# Side-chain replacements in a minibinder against a head decoration protein

The target was a head decoration protein from Chryseobacterium. Its binding site was a surface of short strands and adjoining loops, where small and nonpolar residues lay among charged ones.

Target sequence: MSKLGLKKTVVAGDKIIFAHVLETALGGFVLDTTGLTVGDKLLAGTAFSYDEATRMAKPDQTNPKGLLYEDVVIDSATSVDIVLRGTVYANRIPALTDALKAKMPQIIFSLSK

Starting sequence of the 83-residue helical minibinder: SRERILRRLRRALYEFFRINGGSPFEAERAYNKARALAIAVREAGNYRIVEALERRLRDRSLSREEREIIRIILIDIYEYLSQ

Backbone model:
């Protein structure tokens, strides 16, 4: 469990959902824990929005800007990286609907396993 | 001075990863996360971040490396707050 999000992204045992990462939101963001349970986990591939003025980011299926790069534990000091452009293994993200995918046209949703 | 403090944070993290066999890419990712935390404390007044980081230092399951990175971040935040 990575409390700072500094886990090994290519290590065995963790599922890799990004085939390619071409662009992330510059400068990173702090997780907005409003309405979230501290200690719970957010999974890589969760749809996110962020506010550049406050540098806060939150799960958002309505107006997403990108996808969470790696699993994080919900905490007041959790920072997140958000993938804006790249290729993902869509079958590894069960919550992705066609409607959600259509909101992120810079991401390629591969059906490869 | 603000830029100076952030540059020192970046250098400290790059040096930490260099000494511990990490890559420059890992250092840059750590710096981006640390910078986001420092800005949220300073610009948004989110002082719960400081409390959470200090609480993490008391977590016995935290690795030595994660613990040292948290110390680097906290030192940087304290310097911001002491200006």
């Amino acid at each position: 469990m990575s409390k700072l999000g500094l886990k090994k992204t290519v290590v065995a045992g963790d599922k890799i959902i990004f085939a390619h990462v071409l662009e992330t939101a510059l400068g990173g963001f702090v997780l907005d824990t409003t309405g979230l349970t501290v200690g719970d986990k957010l999974l890589a591939g969760t749809a996110f929005s962020y506010d550049e003025a406050t540098r806060m980011a939150k799960p958002d299926q309505t107006n997403p800007k990108g996808l969470l790069y790696e699993d994080v534990v919900i905490d007041s000091a959790t920072s997140v990286d958000i993938v804006l452009r790249g290729t993902v293994y869509a079958n590894r993200i069960p919550a992705l609907t066609d409607a959600l995918k259509a909101k992120m046209p810079q991401i390629i949703f591969s059906l490869s396993k | 001075s603000r830029e100076r403090i952030l540059r020192r944070l970046r250098r400290a993290l790059y040096e930490f990863f260099r000494i511990n066999g990490g890559s420059p890419f890992e250092a840059e990712r750590a710096y981006n996360k640390a910078r986001a935390l420092a800005i949220a404390v300073r610009e948004a007044g989110n002082y719960r971040i400081v409390e959470a980081l200090e609480r993490r230092l008391r977590d016995r399951s935290l690795s030595r490396e994660e613990r040292e990175i948290i110390r680097i971040i906290l030192i940087d935040i304290y310097e911001y707050l002491s200006q």

All structures and effects on binding described here were computed, and none has been tested by experiment.

In the starting model, binder helix 2 lay against target Gly27 to Val30 and reached the target's acidic Glu70 and Asp81, while helix 3 met the target loop carrying Asp75 and Ala77. Each step made one or more replacements in the parent sequence, meaning the best binder design up to that point.

## 1. Arg2Leu/Arg35Tyr/Ile49Ala/Asp59Arg

Carrying Arg2Leu/Arg35Tyr/Ile49Ala/Asp59Arg, the binder was predicted to bind less well than the parent sequence. Binder Arg2 had made no stable contact, Arg35 had lain near target Arg55, Ile49 had touched target Ala77, and Asp59 had formed a salt bridge with target Lys3. Reversing that last charge or shortening the isoleucine could have been costly, but the effects were not separable, and the variant could not be placed reliably on the target.

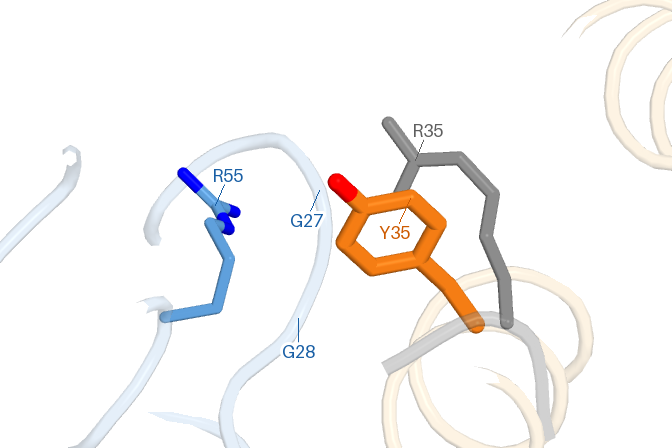
Arg35Tyr near target Gly27, Gly28 and Arg55, with the old side chain in gray, the new one in orange and target residues in blue. These views use one predicted model apiece and draw its polar contacts as dashes; only those that persist from model to model count as bonds in the text.

## 2. Arg35Asp

Arg35Asp rendered the binder less potent in predicted binding. Arg35, on binder helix 2, had sat close to the like charge of target Arg55, so an aspartate might have turned repulsion into attraction. No dependable bound arrangement emerged, however, and the original contacts did not explain the loss.

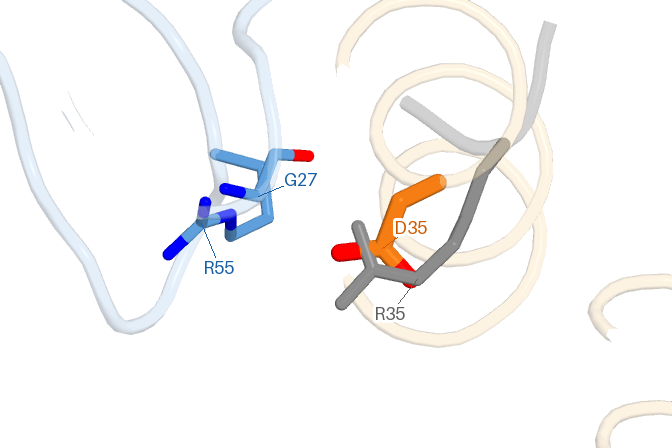
Arg35Asp beside target Gly27 and Arg55.

## 3. Arg29Tyr

Arg29Tyr yielded a much looser binder in the prediction. From helix 2, Arg29 had formed salt bridges with target Glu70 and Asp81, donated a hydrogen bond to the backbone of target Gly5 and rested against target Tyr69. The variant's contacts were uncertain, but a neutral ring cannot form salt bridges, which probably accounted for much of the decline.

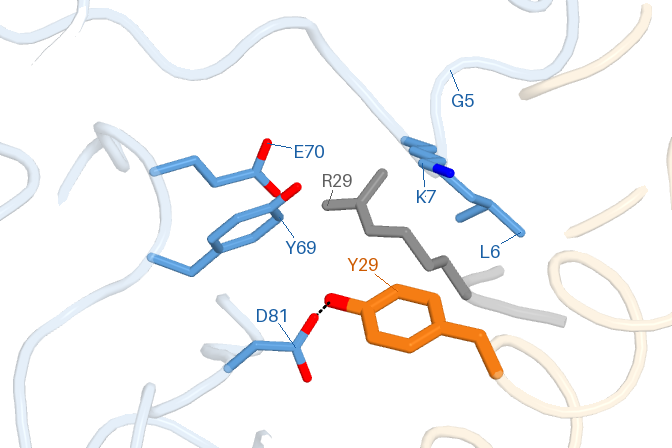
Arg29Tyr among target Gly5, Tyr69, Glu70 and Asp81.

## 4. Leu53Gly

The Leu53Gly variant was expected to bind less tightly than the parent sequence. Leu53, on binder helix 3, had made nonpolar contact with target Ala77, and the variant lacked a well-defined position on the target. Glycine offers no side chain for packing and tends to destabilize helices; either property may have mattered.

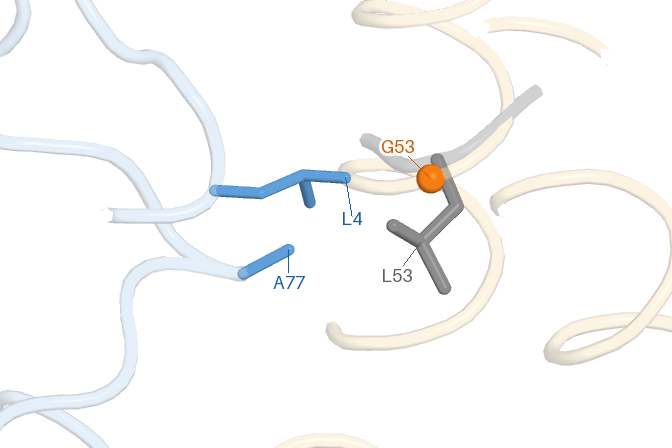
Leu53Gly, superimposed on the parent's pose, with target Leu4 and Ala77.

## 5. Arg35Trp

With Arg35Trp, the binder's modelled hold on the target loosened. The replacement removed the positive charge near target Arg55, but no trustworthy contacts could be assigned to the indole ring. Both a small acid and a large aromatic had now fared worse than arginine, suggesting that the apparent repulsion was a poor guide to this position.

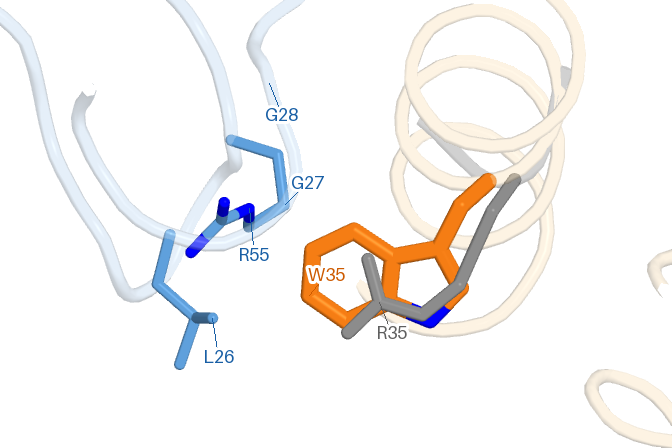
Arg35Trp alongside target Leu26, Gly27, Gly28 and Arg55.

## 6. Ala30Val/Lys33Asn/Asn46Met/Arg56Ala

For Ala30Val/Lys33Asn/Asn46Met/Arg56Ala, the computed change in binding was a large decrease. Binder Ala30 had touched target Leu6, and Asn46 had only grazed target Met56. Binder Lys33 had paired with target Glu70 and hydrogen-bonded to the backbone of target Ser79, while Arg56 had paired with target Asp75. Losing these positive charges was a plausible cause, although the new complex was unresolved and no single replacement could be blamed.

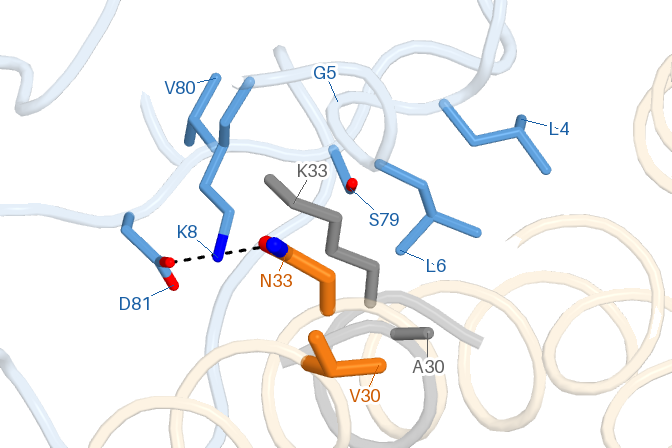
Lys33Asn and Ala30Val near target Leu6, Ser79 and Asp81.

## 7. Arg56Val

Carrying Arg56Val, the binder was severely impaired in predicted binding. Arg56, on helix 3, had combined its salt bridge to target Asp75 with packing against target Ala77. Valine is short, uncharged and less suited to a helix. Its contacts could not be established, but the result suggested that this position needed arginine's reach and charge.

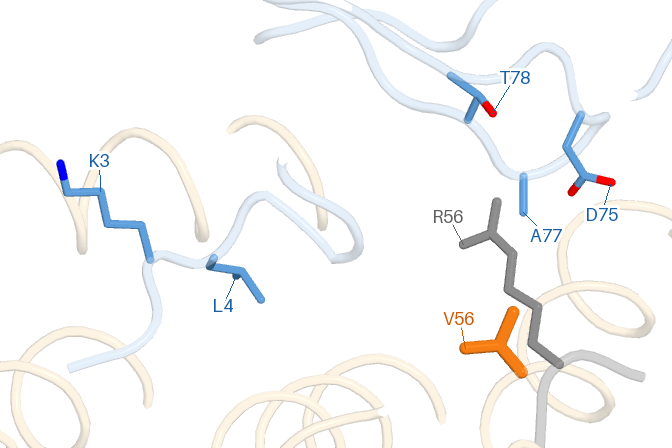
Arg56Val with target Lys3, Asp75 and Ala77.

## 8. Ala36His

Ala36His made the binder less potent at binding the target, according to the model. The methyl group of Ala36, on binder helix 2, had fitted against target Gly28 and Phe29. The variant found no convincing fit, perhaps because an imidazole ring was too large for so close an approach.

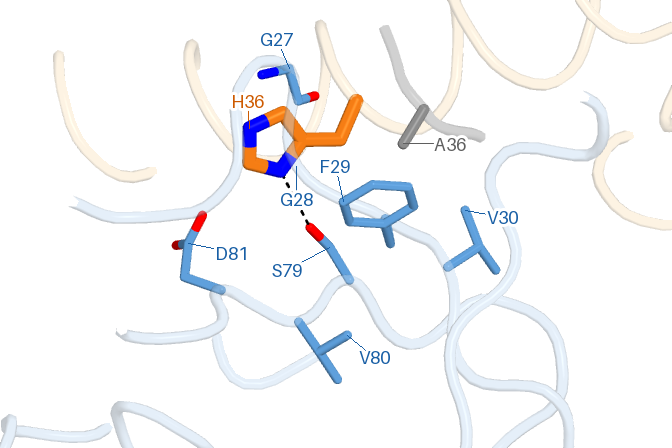
Ala36His beside target Gly28, Phe29 and Val30.

## 9. Ile49Tyr

Applied to the parent sequence, Ile49Tyr gave a binder predicted to be looser. Ile49, on helix 3, had leaned against target Ala77. The longer, polar-tipped tyrosine may have suited this compact nonpolar contact poorly, though its placement remained uncertain.

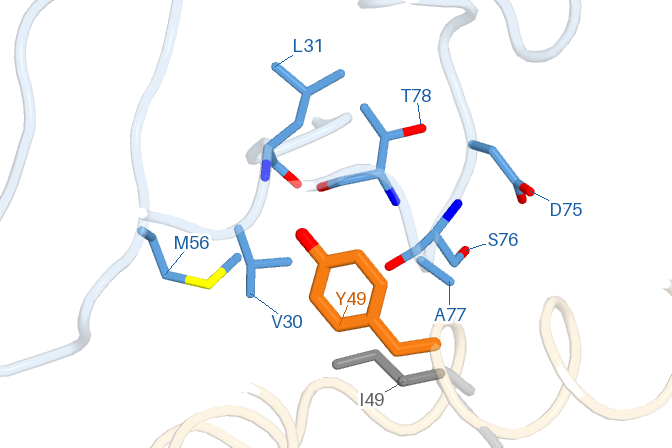
Ile49Tyr, overlaid on the parent's pose, near target Val30, Met56, Ser76 and Ala77.

## 10. Ile49Gly

The Ile49Gly variant was computed to bind less tightly than the parent sequence. It lacked the side chain that had met target Ala77, and its bound geometry was unclear. Since both enlarging and removing the side chain were unfavorable, the position appeared to prefer an aliphatic group of intermediate size.

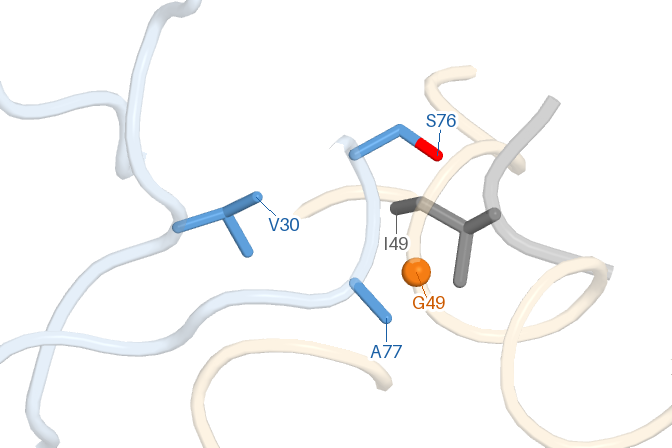
Ile49Gly with target Val30, Ser76 and Ala77.

## 11. Glu43Lys

With Glu43Lys, the predicted hold on the target tightened greatly. Glu43, near the end of binder helix 2, had made no lasting contact, whereas the lysine lay against target Thr54. Elsewhere, binder Ala36 and Ile39 gained contact with target Arg55, and binder Ala40 with target Val30, while binder Ile49 lost contact with target Ala77.

Lysine's long methylene chain can pack against a threonine, and the accompanying changes suggested that helix 2 had settled more fully onto the site. This variant became the parent sequence.

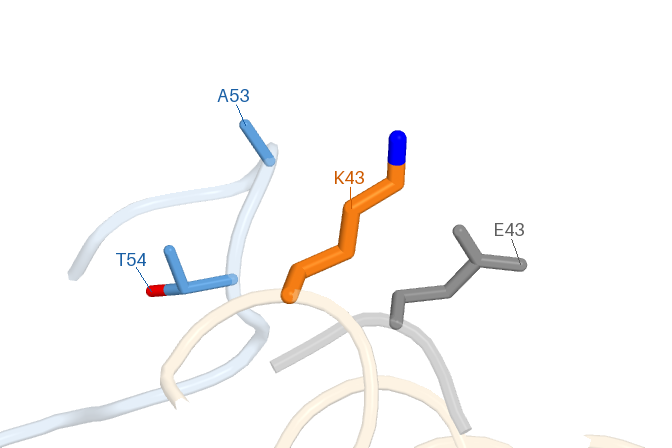
Glu43Lys beside target Ala53 and Thr54.

## 12. Ala36Glu

Ala36Glu brought a large decrease in computed binding relative to the new parent sequence. Binder Ala36 had been nestled against target Gly28, Phe29 and Arg55. Glutamate could in principle have paired with that arginine, but no reliable complex was obtained. As with histidine, lack of room seemed the likely difficulty.

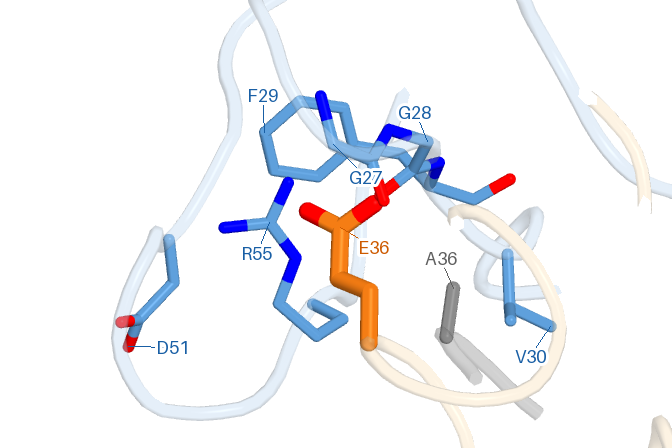
Ala36Glu, superimposed on the parent's pose, among target Gly28, Phe29, Asp51 and Arg55.

## 13. Leu37Phe/Ala38Leu/Val41Ala/Arg48Lys

Carrying Leu37Phe/Ala38Leu/Val41Ala/Arg48Lys, the binder improved in predicted binding. Phe37, on helix 2, contacted target Val30 and Ala77, as leucine had. Binder positions 38 and 41 had no consistent target contact before or after, and position 48 still only brushed target Ser76. The binder shifted on the target, and its Arg56 gained a hydrogen bond to the backbone of target Ala77 while giving up contact with target Lys3.

The broader phenyl ring may have covered the nonpolar patch better, but its contribution was not isolated. All four replacements joined Glu43Lys in the parent sequence.

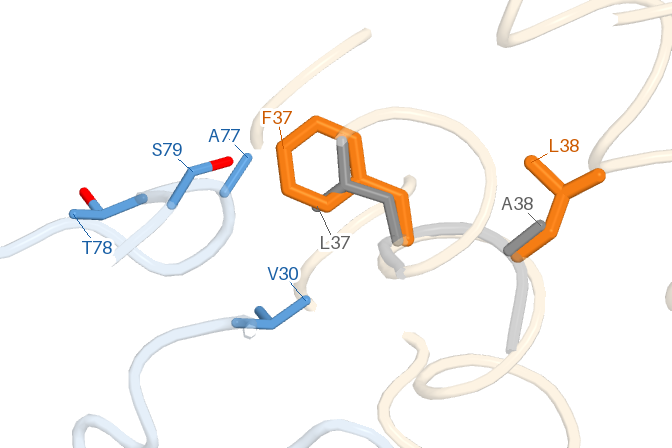
Leu37Phe and Ala38Leu with target Val30, Ala77, Thr78 and Ser79.

## 14. Ile49Ala/Val50Ile/Ala52Arg/Glu65His

Ile49Ala/Val50Ile/Ala52Arg/Glu65His rendered the binder far less potent in modelled binding. In the parent, binder Ile49 lay against target Val30 and binder Ala52 against target Ser76 and Ala77; the other two positions had no regular partner on the target. The variant's orientation was undetermined. Lost packing at position 49 or crowding by arginine at position 52 could each have contributed.

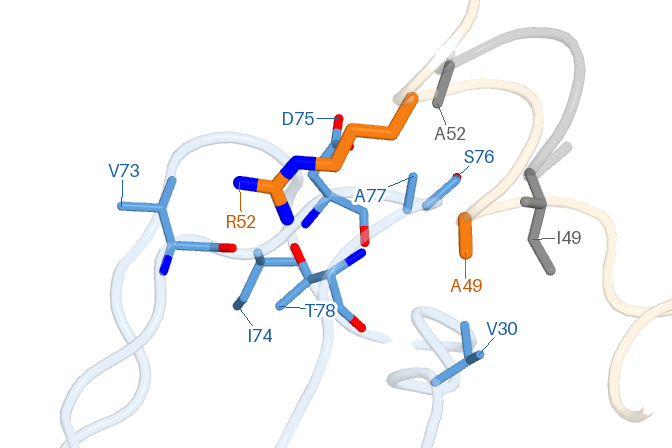
Ala52Arg and Ile49Ala, overlaid on the parent's pose, near target Val30, Asp75, Ser76 and Ala77.

## 15. Ala36Trp

Ala36Trp yielded a binder expected to be much looser than the parent sequence. Binder Ala36 had abutted target Arg55, and although tryptophan can stack on arginine, the model gave no credible arrangement for it. Histidine, glutamate and tryptophan differ chemically but are all larger than alanine, which pointed to a size limit.

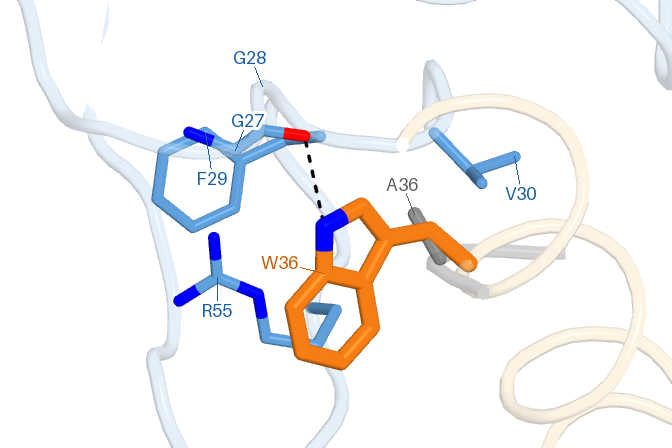
Ala36Trp beside target Gly28, Phe29 and Arg55.

## 16. Asn32Met/Ala36Leu/Lys43Tyr/Ala52Glu

The Asn32Met/Ala36Leu/Lys43Tyr/Ala52Glu variant was predicted to bind far less tightly than the parent sequence. Binder Asn32, Ala36 and Lys43 had touched target Gly27, Arg55 and Thr54, respectively, and binder Ala52 had met target Ser76 and Ala77. The new contacts could not be defined. Enlarging two closely packed alanines and removing the favorable lysine were all possible causes.

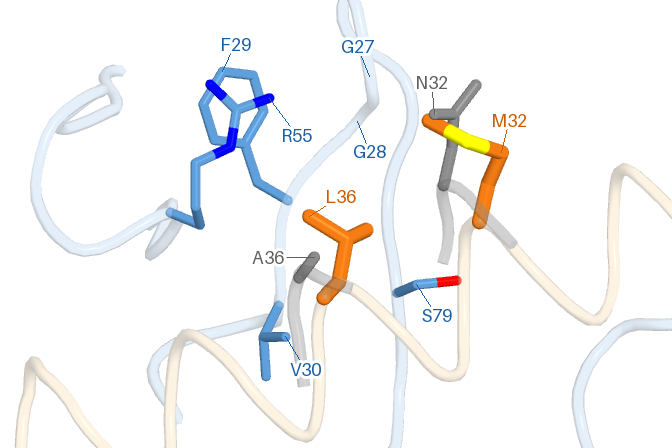
Ala36Leu and Asn32Met among target Gly27, Gly28, Phe29 and Arg55.

## 17. Ile49Tyr

With Ile49Tyr, now made in the updated parent sequence, the computed hold on the target loosened sharply. The isoleucine's partner here was target Val30, where in step 9 it had been target Ala77. Tyrosine gave no secure placement in either setting, consistent with a poor fit for its ring.

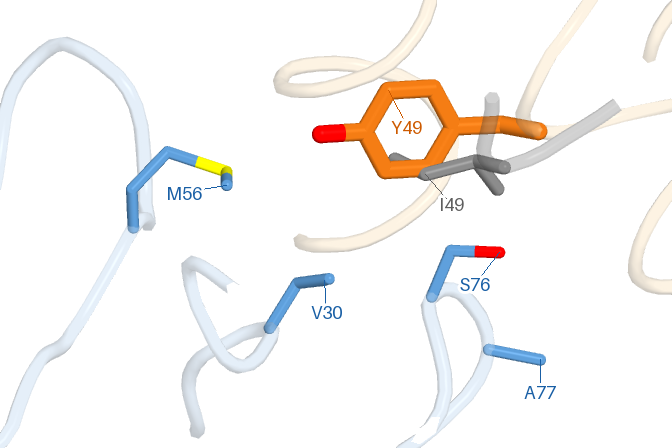
Ile49Tyr with target Val30, Met56, Ser76 and Ala77.

## 18. Asn32His/Ala40Leu/Leu53Tyr/Arg56Glu

For Asn32His/Ala40Leu/Leu53Tyr/Arg56Glu, the predicted change in binding was a steep decrease. Binder Asn32 had met target Gly27, Ala40 had fitted against target Val30 and Met56, and Leu53 and Arg56 had both engaged target Ala77. Glutamate at position 56 also replaced the salt-bridge partner of target Asp75 with a like charge. Step 7 made this a likely contributor, but added bulk elsewhere may also have mattered, and the variant's binding mode was unresolved.

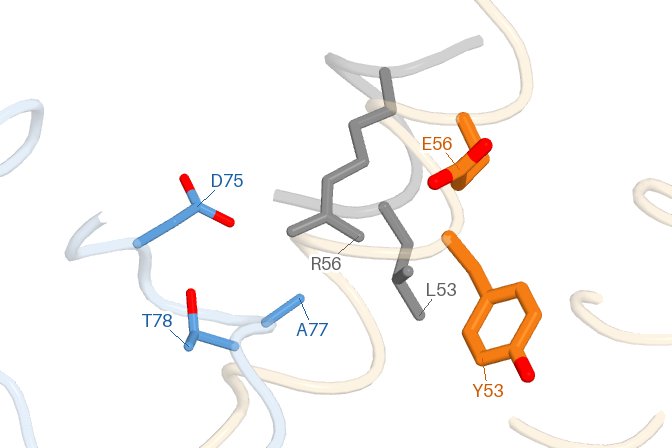
Arg56Glu and Leu53Tyr, superimposed on the parent's pose, near target Asp75, Ala77 and Thr78.

## The resulting design and the target's preferences

The best design was that of step 13, carrying Leu37Phe/Ala38Leu/Val41Ala/Glu43Lys/Arg48Lys. It was predicted to bind far better than the starting design, and its interface was modelled with confidence.

Final sequence: SRERILRRLRRALYEFFRINGGSPFEAERAYNKARAFLIAARKAGNYKIVEALERRLRDRSLSREEREIIRIILIDIYEYLSQ

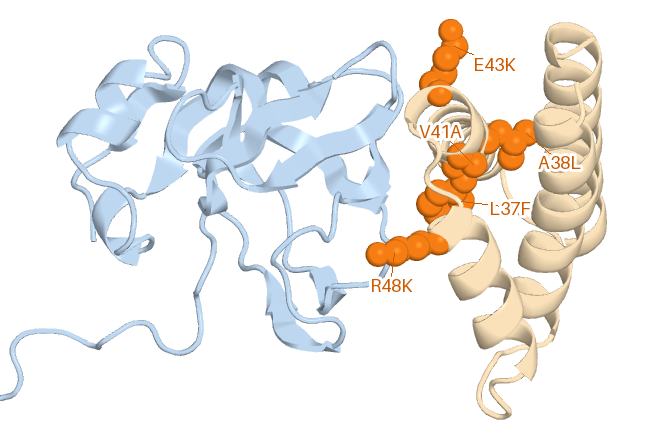
The whole final complex, with the target in pale blue, the binder in pale orange and side chains that differ from the start as orange spheres.

The predictions favored a nonpolar center flanked by long, positively charged side chains. On the flanks, binder Arg29 paired with target Asp81, and binder Arg56 engaged target Asp75 and the backbone of target Ala77. Binder Lys33 lay against target Ser79, and Lys43, the only replacement to show a predicted benefit on its own, against target Thr54.

In the center, binder Phe37, Ile49 and Leu53 covered the patch formed by target Val30 and Ala77, while binder Ile39 met target Arg55. Alanine was favored at binder position 36, and possibly at 40 and 52, which were changed only in combination with others.

The predictions argued against removing the binder's salt-bridging arginines, enlarging Ala36, placing tyrosine at position 49, or reducing Ile49 or Leu53 to glycine. They also favored keeping binder Arg35, despite the like charge beside it on the target.